Mutations in a minibinder designed against the major pilin PefA

The site on PefA, a major pilin from Enterobacterales, is a spread of β-strands and loops in which greasy side chains lie among small polar ones and scattered charges. A partner that covers such a surface must fit its nonpolar parts while replacing the hydrogen bonds that its polar groups would otherwise make with water. Here a 65-residue minibinder is mutated in rounds, each starting from the best design so far. All structures and binding outcomes described are computed predictions, not measurements.

Target sequence: MKKSIIASIIALGVLGGTAHAANEVTFLGSVSATTCDLTTSVNGAAQPNQVVQLGTVQANQPGNFVDFAMKPVDPNAQGCANLAQKTATVSWASAALDGEGFGATSGTATDAKVLVESVNSKNPGAVNANASTVDFEGAKLTTDGLQFKAKLKGGATEGDFKSVASFAVTYK

Starting binder sequence: QFIIFNILLYASDKDEKITEEELELGLKNIKKLMKRIMKEHGLKEIRYKVTYDGDNFKITAIRLQ

Co-folded model of the target and the binder:
Amino acid sequence: MKKSIIASIIALGVLGGTAHAANEVTFLGSVSATTCDLTTSVNGAAQPNQVVQLGTVQANQPGNFVDFAMKPVDPNAQGCANLAQKTATVSWASAALDGEGFGATSGTATDAKVLVESVNSKNPGAVNANASTVDFEGAKLTTDGLQFKAKLKGGATEGDFKSVASFAVTYK
Amino acid sequence: QFIIFNILLYASDKDEKITEEELELGLKNIKKLMKRIMKEHGLKEIRYKVTYDGDNFKITAIRLQ
Repeated sequence: MKKSIIASIIALGVLGGTAHAANEVTFLGSVSATTCDLTTSVNGAAQPNQVVQLGTVQANQPGNFVDFAMKPVDPNAQGCANLAQKTATVSWASAALDGEGFGATSGTATDAKVLVESVNSKNPGAVNANASTVDFEGAKLTTDGLQFKAKLKGGATEGDFKSVASFAVTYK
Repeated sequence: QFIIFNILLYASDKDEKITEEELELGLKNIKKLMKRIMKEHGLKEIRYKVTYDGDNFKITAIRLQ
């Protein structure tokens, strides 16, 4: 387990055209600014493992929306200063992202789907392959967080459902 | 500055932790996102720090001057 994870991190370090000998890729810069570290919060509770539990649904039926948000780990950190004046853009990626939402990446419920919507964005609406970026006022970050909601839409095939997605938050 | 991390959208009564296989899938997504960000901002390289909290990985990046 540890070796495979470490190898994946090292391979990621080569992506930007830099070579690193250690288990850690270190940011080197001459600027004095720090970053604004974020975490996922579900129903107001921080989720350090970044998991959103969607519950069980009946075949061919949608479930209920579960709220989640991206919030600063420490909203008073210096890296979070000045972000209120910027636009925060959340960009989503997944191998299972299609025109409706996020399909299964594992589990036997292969035709179920997660429907994700942005909530307090500049243009609230569905997250899908045709709308995979979402803009927020930066001020939302340090107040309510960058809010989304997700629900599972059951398909005909029963079983466990998992969908791995990734997102980036950038500022301009 | 920017942050990239994985999220598991999950409906199972089994294991709630991200598995090594699921982390590998997330890292593929992260690679695509980093390439997109580099292109959009005209960056030649991104330096980043990986933080591991025992259960999950988070990548924090600071743009080079």

Mutations are always in the binder, and target residues are identified as such.

Round 1. Under Phe2 to Asn and Tyr10 to Leu, the interface is predicted to become stronger. In the N-terminal loop, Phe2 rests on target Thr170, whereas Asn2 meets target Thr35 and hydrogen-bonds to the backbone of target Thr34. In the first strand, Tyr10 lies against target Val51 and Lys162. Leu10 instead contacts target Val52, Phe102 and Val114 and pairs with the backbone of target Ser163. These are the former contacts of binder Leu9, suggesting that the strand slips by one residue as the pose shifts. Both mutations are carried forward, although this round cannot separate their effects.

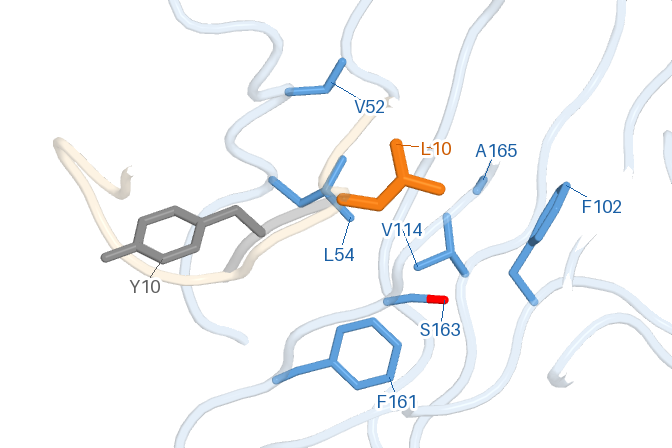
Tyr10 to Leu, with the old side chain in gray, the new one in orange and target residues, including Val52, Phe102, Val114 and Ser163, in blue. These views use one predicted model apiece and draw its polar contacts as dashes; the text follows the consensus of the predictions, so the two can differ.

Round 2. With Lys58 to His, predicted affinity for the target decreases. Lys58, in the third strand, forms a salt bridge with target Asp37, while histidine finds no lasting partner. Being shorter and mostly uncharged, it is probably a poor match for the carboxylate. New contacts between the binder's helix and target Leu15 do not compensate, and Lys58 stays.

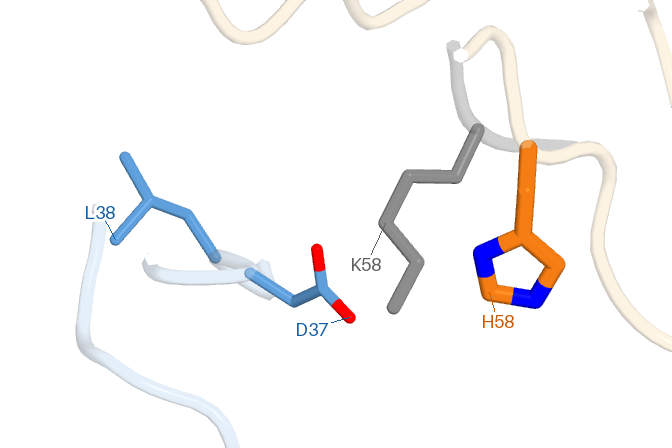
Lys58 to His, shown with target Asp37 and Leu38.

Round 3. With Thr60 to Asp in place, the binder is predicted to outperform the best design so far. Thr60, also in the third strand, has no consistent target contact, and Asp60 sits near target Asp37, where like charges should repel. The pose shifts, with binder Tyr48 reaching target Ile9 and binder Arg47 leaving target Leu28. The contacts do not explain the gain. Asp60 is carried forward.

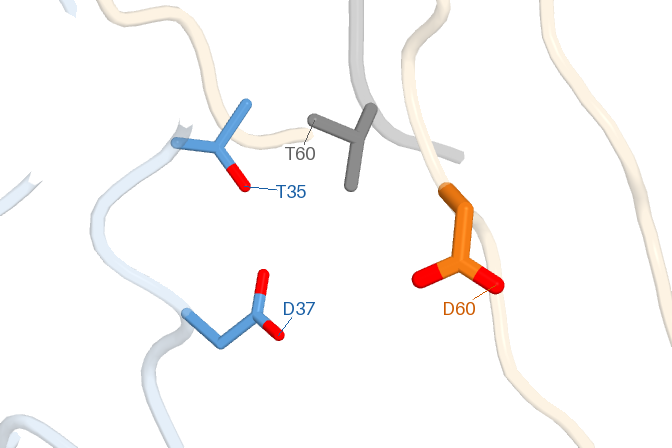
Thr60 to Asp, shown with target Thr35 and Asp37.

Round 4. Under Leu23 to Ile and Leu27 to Pro, the modelled interface becomes far weaker. Neither helical leucine does much at the interface: Leu23 has no stable contact, and Leu27 only grazes target Ile9. The mutant cannot be placed reliably on the target. Proline lacks the amide hydrogen that a helix needs, and β-branched isoleucine suits a helix less than leucine does, so damage to the fold is plausible. Neither can be blamed alone, and both are dropped.

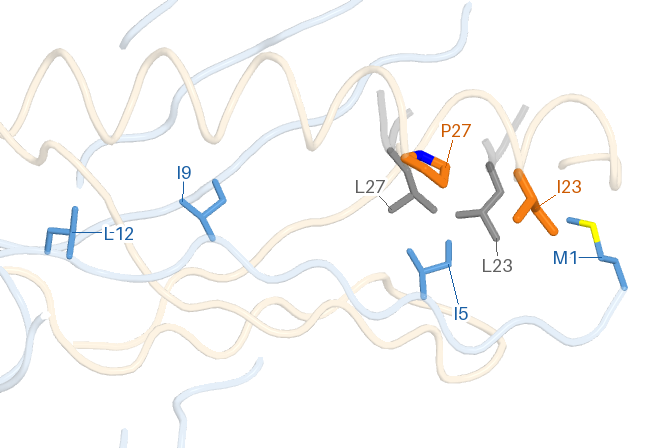
Leu23 to Ile and Leu27 to Pro, shown with target Ile5, Ile9 and Leu12.

Round 5. After Leu10 to Ser, affinity is expected to decrease. Serine preserves the backbone pairing with target Ser163 but gives up the contacts with target Val52, Phe102 and Val114. A small hydroxyl side chain probably leaves this hydrophobic pocket unfilled, which implies that strand pairing is only part of this position's contribution. Leu10 is retained.

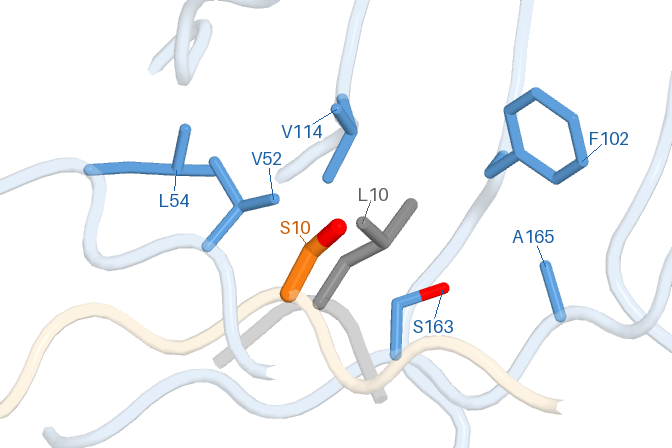
Leu10 to Ser, shown with target Val52, Phe102, Val114 and Ser163.

Round 6. With Ile7 to Leu and Ala11 to Gly in the first strand, the binder is predicted to underperform the best design so far. Position 7 goes from glancing contacts to a firmer one with target Ser166. Ala11 pairs with the backbone of target Val52 and Leu54, but Gly11 holds only the former. The pose shifts, and binder Ser12 loses a hydrogen bond to target Phe161. Flexible glycine may loosen the strand's end, though its effect is not isolated. Neither mutation is kept.

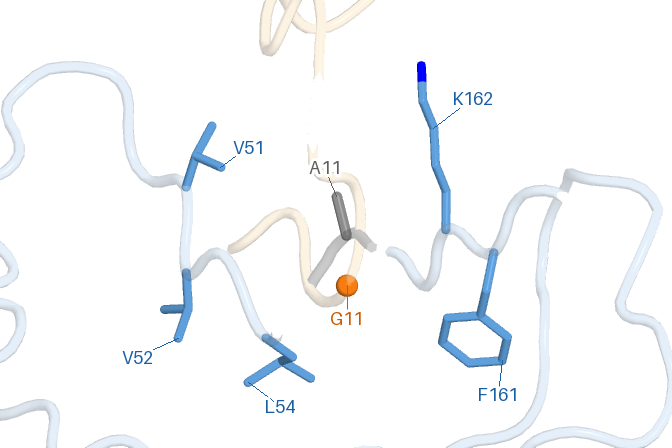
Ala11 to Gly, shown with target Val52, Leu54 and Phe161.

Round 7. Under Asn2 to Phe, which restores the starting residue, the predicted interface becomes weaker. Asn2 now touches target Thr35 and Tyr171 and hydrogen-bonds to the backbone of target Cys36 and Gly79. In a shifted pose, phenylalanine lies against target Thr35, Cys36, Leu83 and Tyr171, but its ring cannot supply those bonds. Polar anchoring appears to be worth more here than added nonpolar surface, and Asn2 stays.

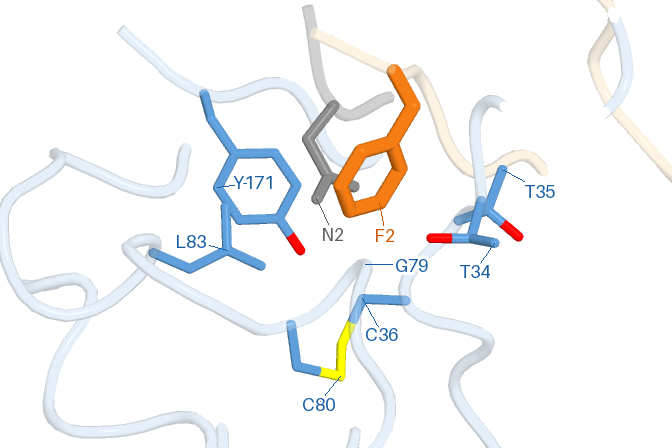
Asn2 to Phe, shown with target Thr35, Cys36, Gly79, Leu83 and Tyr171.

Round 8. With Arg63 to Tyr, computed affinity increases greatly. Neither residue, near the end of the third strand, makes a persistent target contact. Elsewhere, binder Glu20 and Leu23 gain target Ile10 and binder Lys31 gains target Leu15, while binder Ile4 and Tyr48 part from target Leu38 and Ile9, respectively. An indirect effect on the binder's fold or seating is possible, but the contacts leave the cause open. Tyr63 is carried forward.

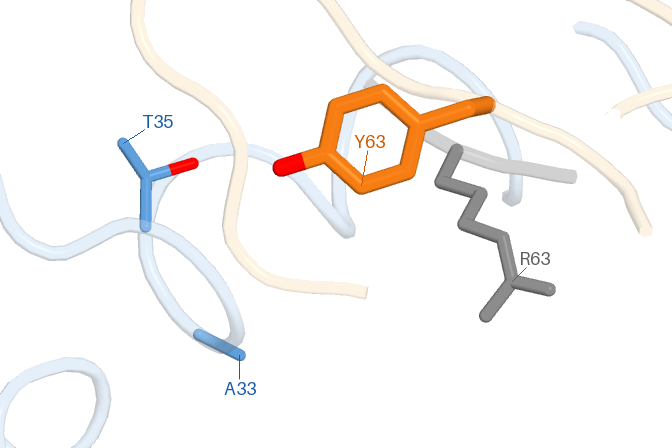
Arg63 to Tyr, shown with target Ala33 and Thr35.

Round 9. With Asp13 to Glu in place, the binder is predicted to roughly match the best design so far. Asp13, in the loop after the first strand, only brushes target Gln53, Thr56 and Asp160. The longer glutamate rests against target Asp160, but contact between two acids probably offers little net benefit. Asp13 remains.

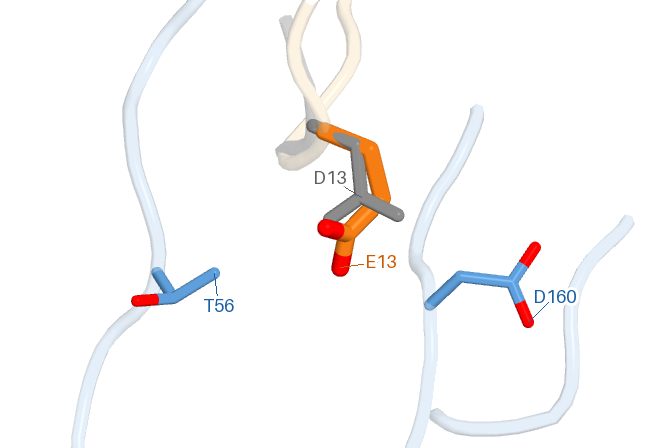
Asp13 to Glu, shown with target Thr56 and Asp160.

Round 10. Under Gly26 to Pro, the interface is expected to weaken. Both residues make a backbone hydrogen bond from the helix to target Ser166, and proline adds contact with target Val164. However, binder Asn6 loses its hydrogen bond to target Gln50, and binder Leu10 loses target Phe102. Proline may distort the helix and so disturb the first strand's fit. Gly26 is retained.

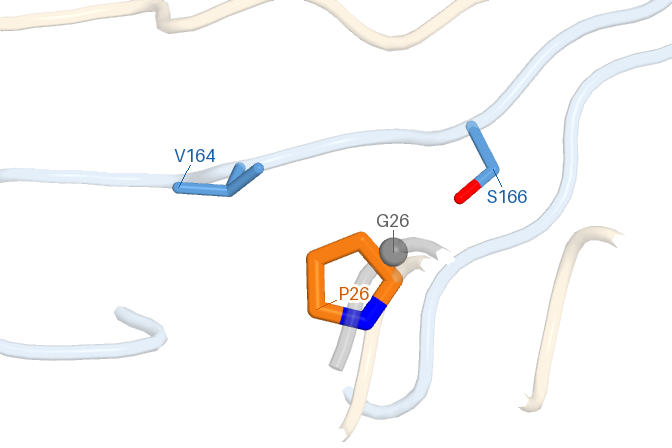
Gly26 to Pro, shown with target Val164 and Ser166.

Round 11. After Thr51 to Glu, predicted affinity stays about the same. Either residue in this second-strand position leans on target Ile9. Glutamate can presumably make the contact with its methylene groups while leaving its charge in water. The mutation is not adopted.

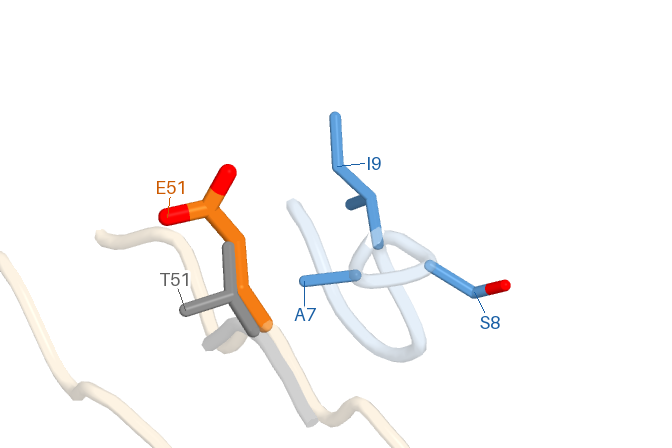
Thr51 to Glu, shown with target Ala7, Ser8 and Ile9.

Round 12. With Leu33 to Tyr in place, the binder is predicted to fall far below the best design so far. Leu33 projects from the helix onto target Ser91, Ala93, Ser166 and Phe167, whereas tyrosine keeps only target Ala93. Nearby, binder Ile37 loses target Thr170 and binder Lys35 loses target Leu15. The long, rigid ring probably fits this patch poorly and unsettles neighbouring contacts. Leu33 stays.

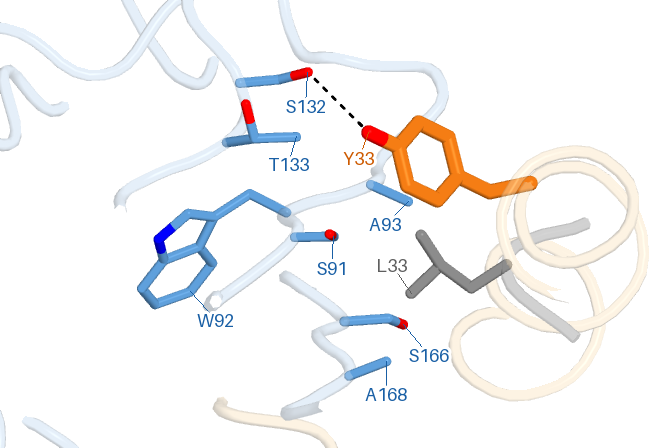
Leu33 to Tyr, shown with target Ser91, Ala93 and Ser166.

Round 13. Under Leu8 to Glu and Arg36 to Tyr, the computed interface becomes far weaker. Leu8, in the first strand, nestles among target Thr40, Gln50, Phe68, Trp92 and Phe167 and pairs with the backbone of target Ala165. Glu8 makes only faint contacts. On the helix, Arg36 skims target Ser91, while Tyr36 settles against target Ser91 and Thr133. The pose shifts, and binder Asn2 loses its hydrogen bonds. The cost of burying a charge in an aromatic pocket is the likeliest cause, although the mutations are not tested separately. Both are dropped.

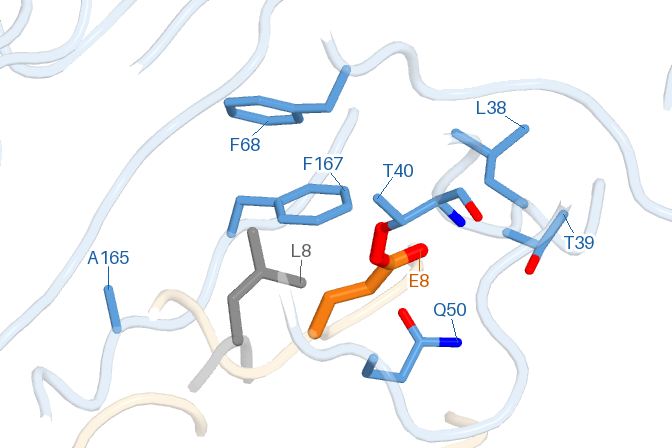
Leu8 to Glu, shown with target Thr40, Gln50, Phe68 and Phe167.

Round 14. With Tyr48 to Met, affinity is predicted to decrease. Tyr48, in the second strand, covers target Leu12, Gly13 and Leu15 and pairs with the backbone of that glycine. Methionine loses all of this and only grazes target Ala7 and Ser8, while helix contacts with target Ile10 also disappear. A flat ring may lie over the glycine better than a flexible chain can. Tyr48 is retained.

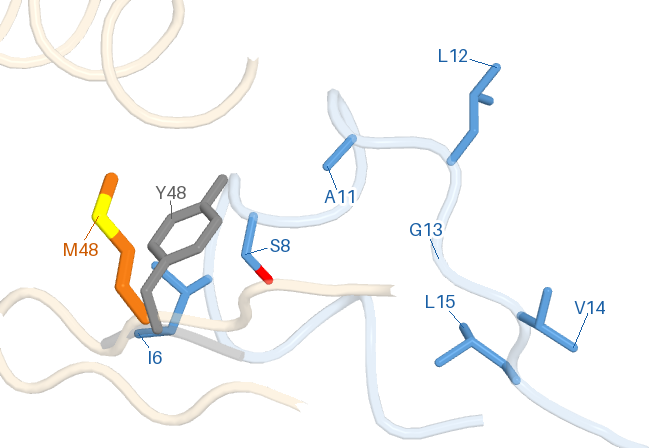
Tyr48 to Met, shown with target Ser8, Leu12, Gly13 and Leu15.

Round 15. With Ser12 to Ala and Arg47 to Glu in place, the binder is predicted to trail the best design so far by a wide margin. Ser12, just past the first strand, pairs with the backbone of target Gly55 and Phe161, and its hydroxyl also bonds to the latter's backbone. Alanine keeps only the pairing with target Phe161. In the second strand, Arg47 lies along target Val14 and Phe27, whereas glutamate has no lasting contact. Losing the hydroxyl, the long arginine chain or both could be responsible. Neither mutation is kept.

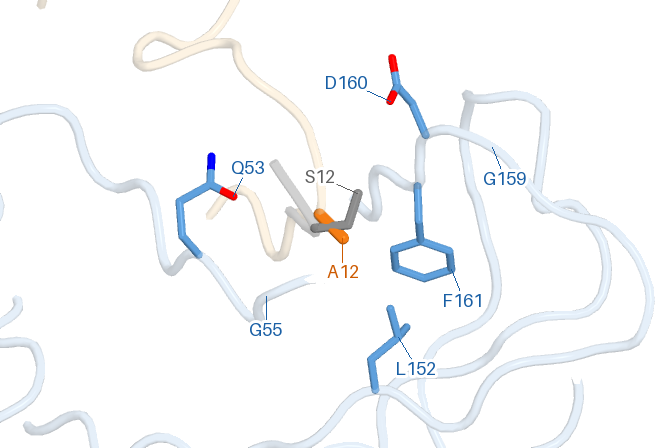
Ser12 to Ala, shown with target Gly55, Asp160 and Phe161.

Round 16. Under Asn6 to Tyr and Ile46 to Phe, the modelled interface weakens greatly. In the first strand, Tyr6 keeps the backbone pairing with target Phe167 but trades asparagine's hydrogen bond to target Gln50 for bonds to target Asp37 and Leu38. In the second strand, Ile46 pairs with the backbone of target Leu15, and Phe46 disengages. The pose shifts and binder Asn2 loses its anchoring bonds. Either ring may be too bulky for the original arrangement, and both mutations are discarded.

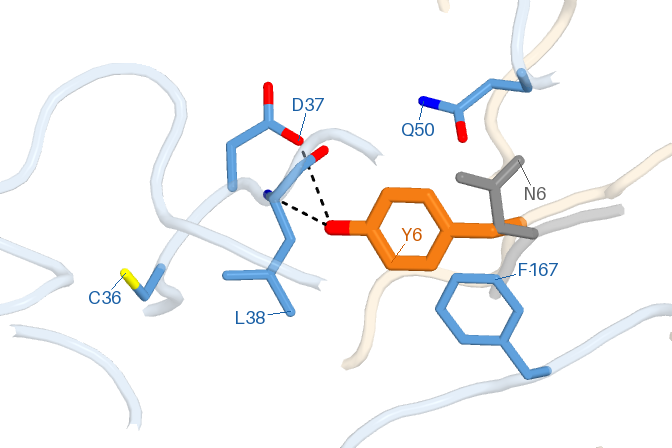
Asn6 to Tyr, shown with target Asp37, Leu38, Gln50 and Phe167.

Round 17. After Glu16 to Leu and Lys35 to Arg, affinity is expected to hold roughly steady. Glu16, in a loop, forms a salt bridge with target Lys162 but also lies near target Asp160. Leucine simply rests against that lysine, so the lost attraction and the relieved repulsion may cancel. On the helix, Arg35 touches target Leu15 as Lys35 does. Neither mutation is carried forward.

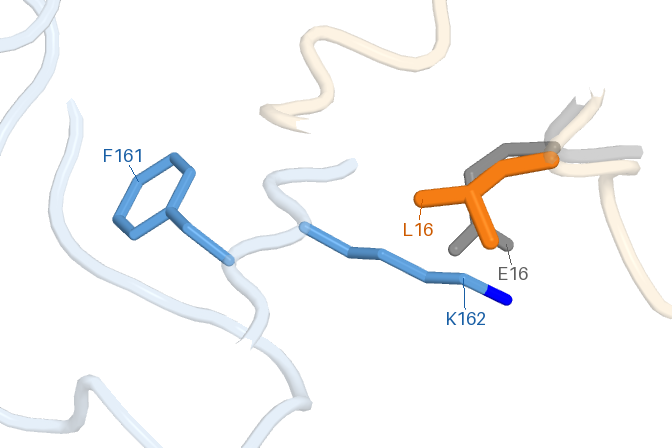
Glu16 to Leu, shown with target Phe161 and Lys162.

Round 18. With Leu33 to Ala in place, the binder is predicted to perform far worse than the best design so far. Of leucine's contacts with target Ser91, Ala93, Ser166 and Phe167, only a light touch on target Ala93 survives. A methyl group is probably too short to reach from the helix across this patch. Taken with the tyrosine in round 12, this suggests a need for a particular size and shape. Leu33 remains.

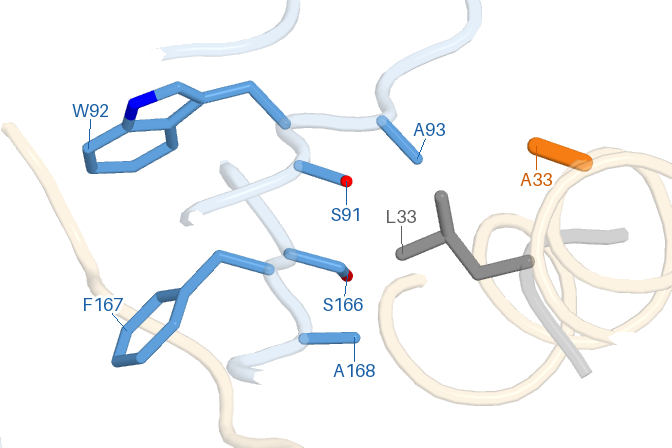
Leu33 to Ala, shown with target Ser91, Ala93, Ser166 and Phe167.

Round 19. Under Thr51 to Gln, the predicted interface becomes neither appreciably stronger nor weaker. Glutamine meets target Ile9 just as threonine and glutamate do, so this contact seems insensitive to the differences in length and charge among them. Thr51 stays.

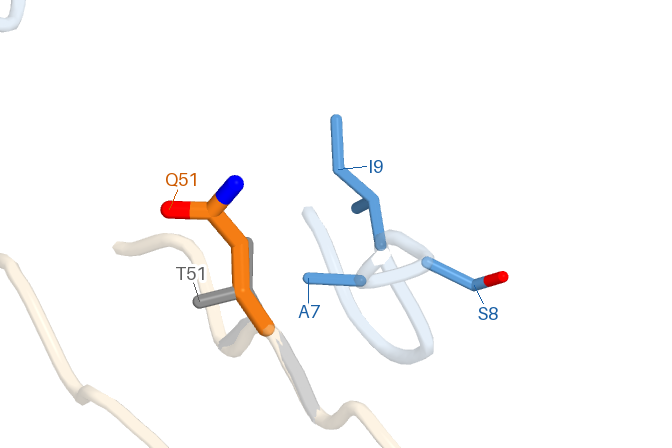
Thr51 to Gln, shown with target Ala7, Ser8 and Ile9.

The best design overall is that of round 8, which carries Phe2 to Asn, Tyr10 to Leu, Thr60 to Asp and Arg63 to Tyr. It is predicted to bind far better than the starting design, and its interface is modelled with confidence.

Final binder sequence: QNIIFNILLLASDKDEKITEEELELGLKNIKKLMKRIMKEHGLKEIRYKVTYDGDNFKIDAIYLQ

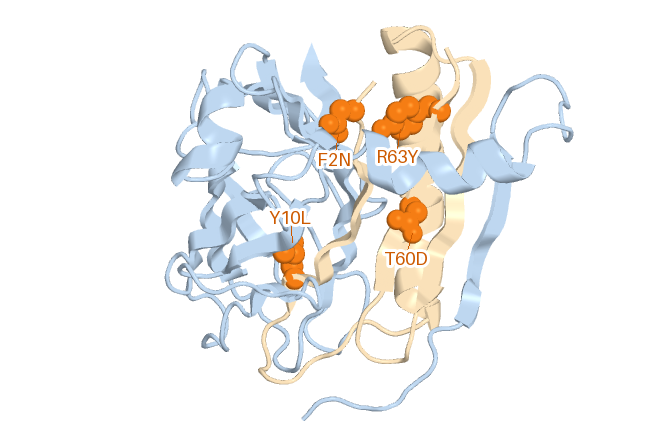
The whole final complex, with the target in pale blue, the binder in pale orange and the side chains that differ from the start as orange spheres.

For PefA, the predictions favor a binder whose first strand pairs with the target's backbone on both sides, along target Phe161 to Val169 and target Gln50 to Gly55. Leucine suits binder position 10, against target Val52, Phe102 and Val114, and probably position 8, among target Phe68, Trp92 and Phe167. Hydrogen-bonding side chains flank these leucines: binder Asn2 and, on the less certain evidence of paired mutations, Asn6 and Ser12.

Beyond that strand, the predictions favor a medium-sized aliphatic residue at binder position 33, an aromatic ring at 48 over target Gly13, and a positive charge at 58 beside target Asp37. Binder Asp60 and especially Tyr63 are also favored, for reasons that remain unclear, while binder positions 13, 16, 35 and 51 tolerate the substitutions tried. The predictions disfavor proline in the helix, a small polar residue at 10, and either alanine or tyrosine at 33. Paired mutations also argue, more tentatively, against a charge at binder position 8, glycine at 11, an acid at 47 and bulky rings at 6 and 46.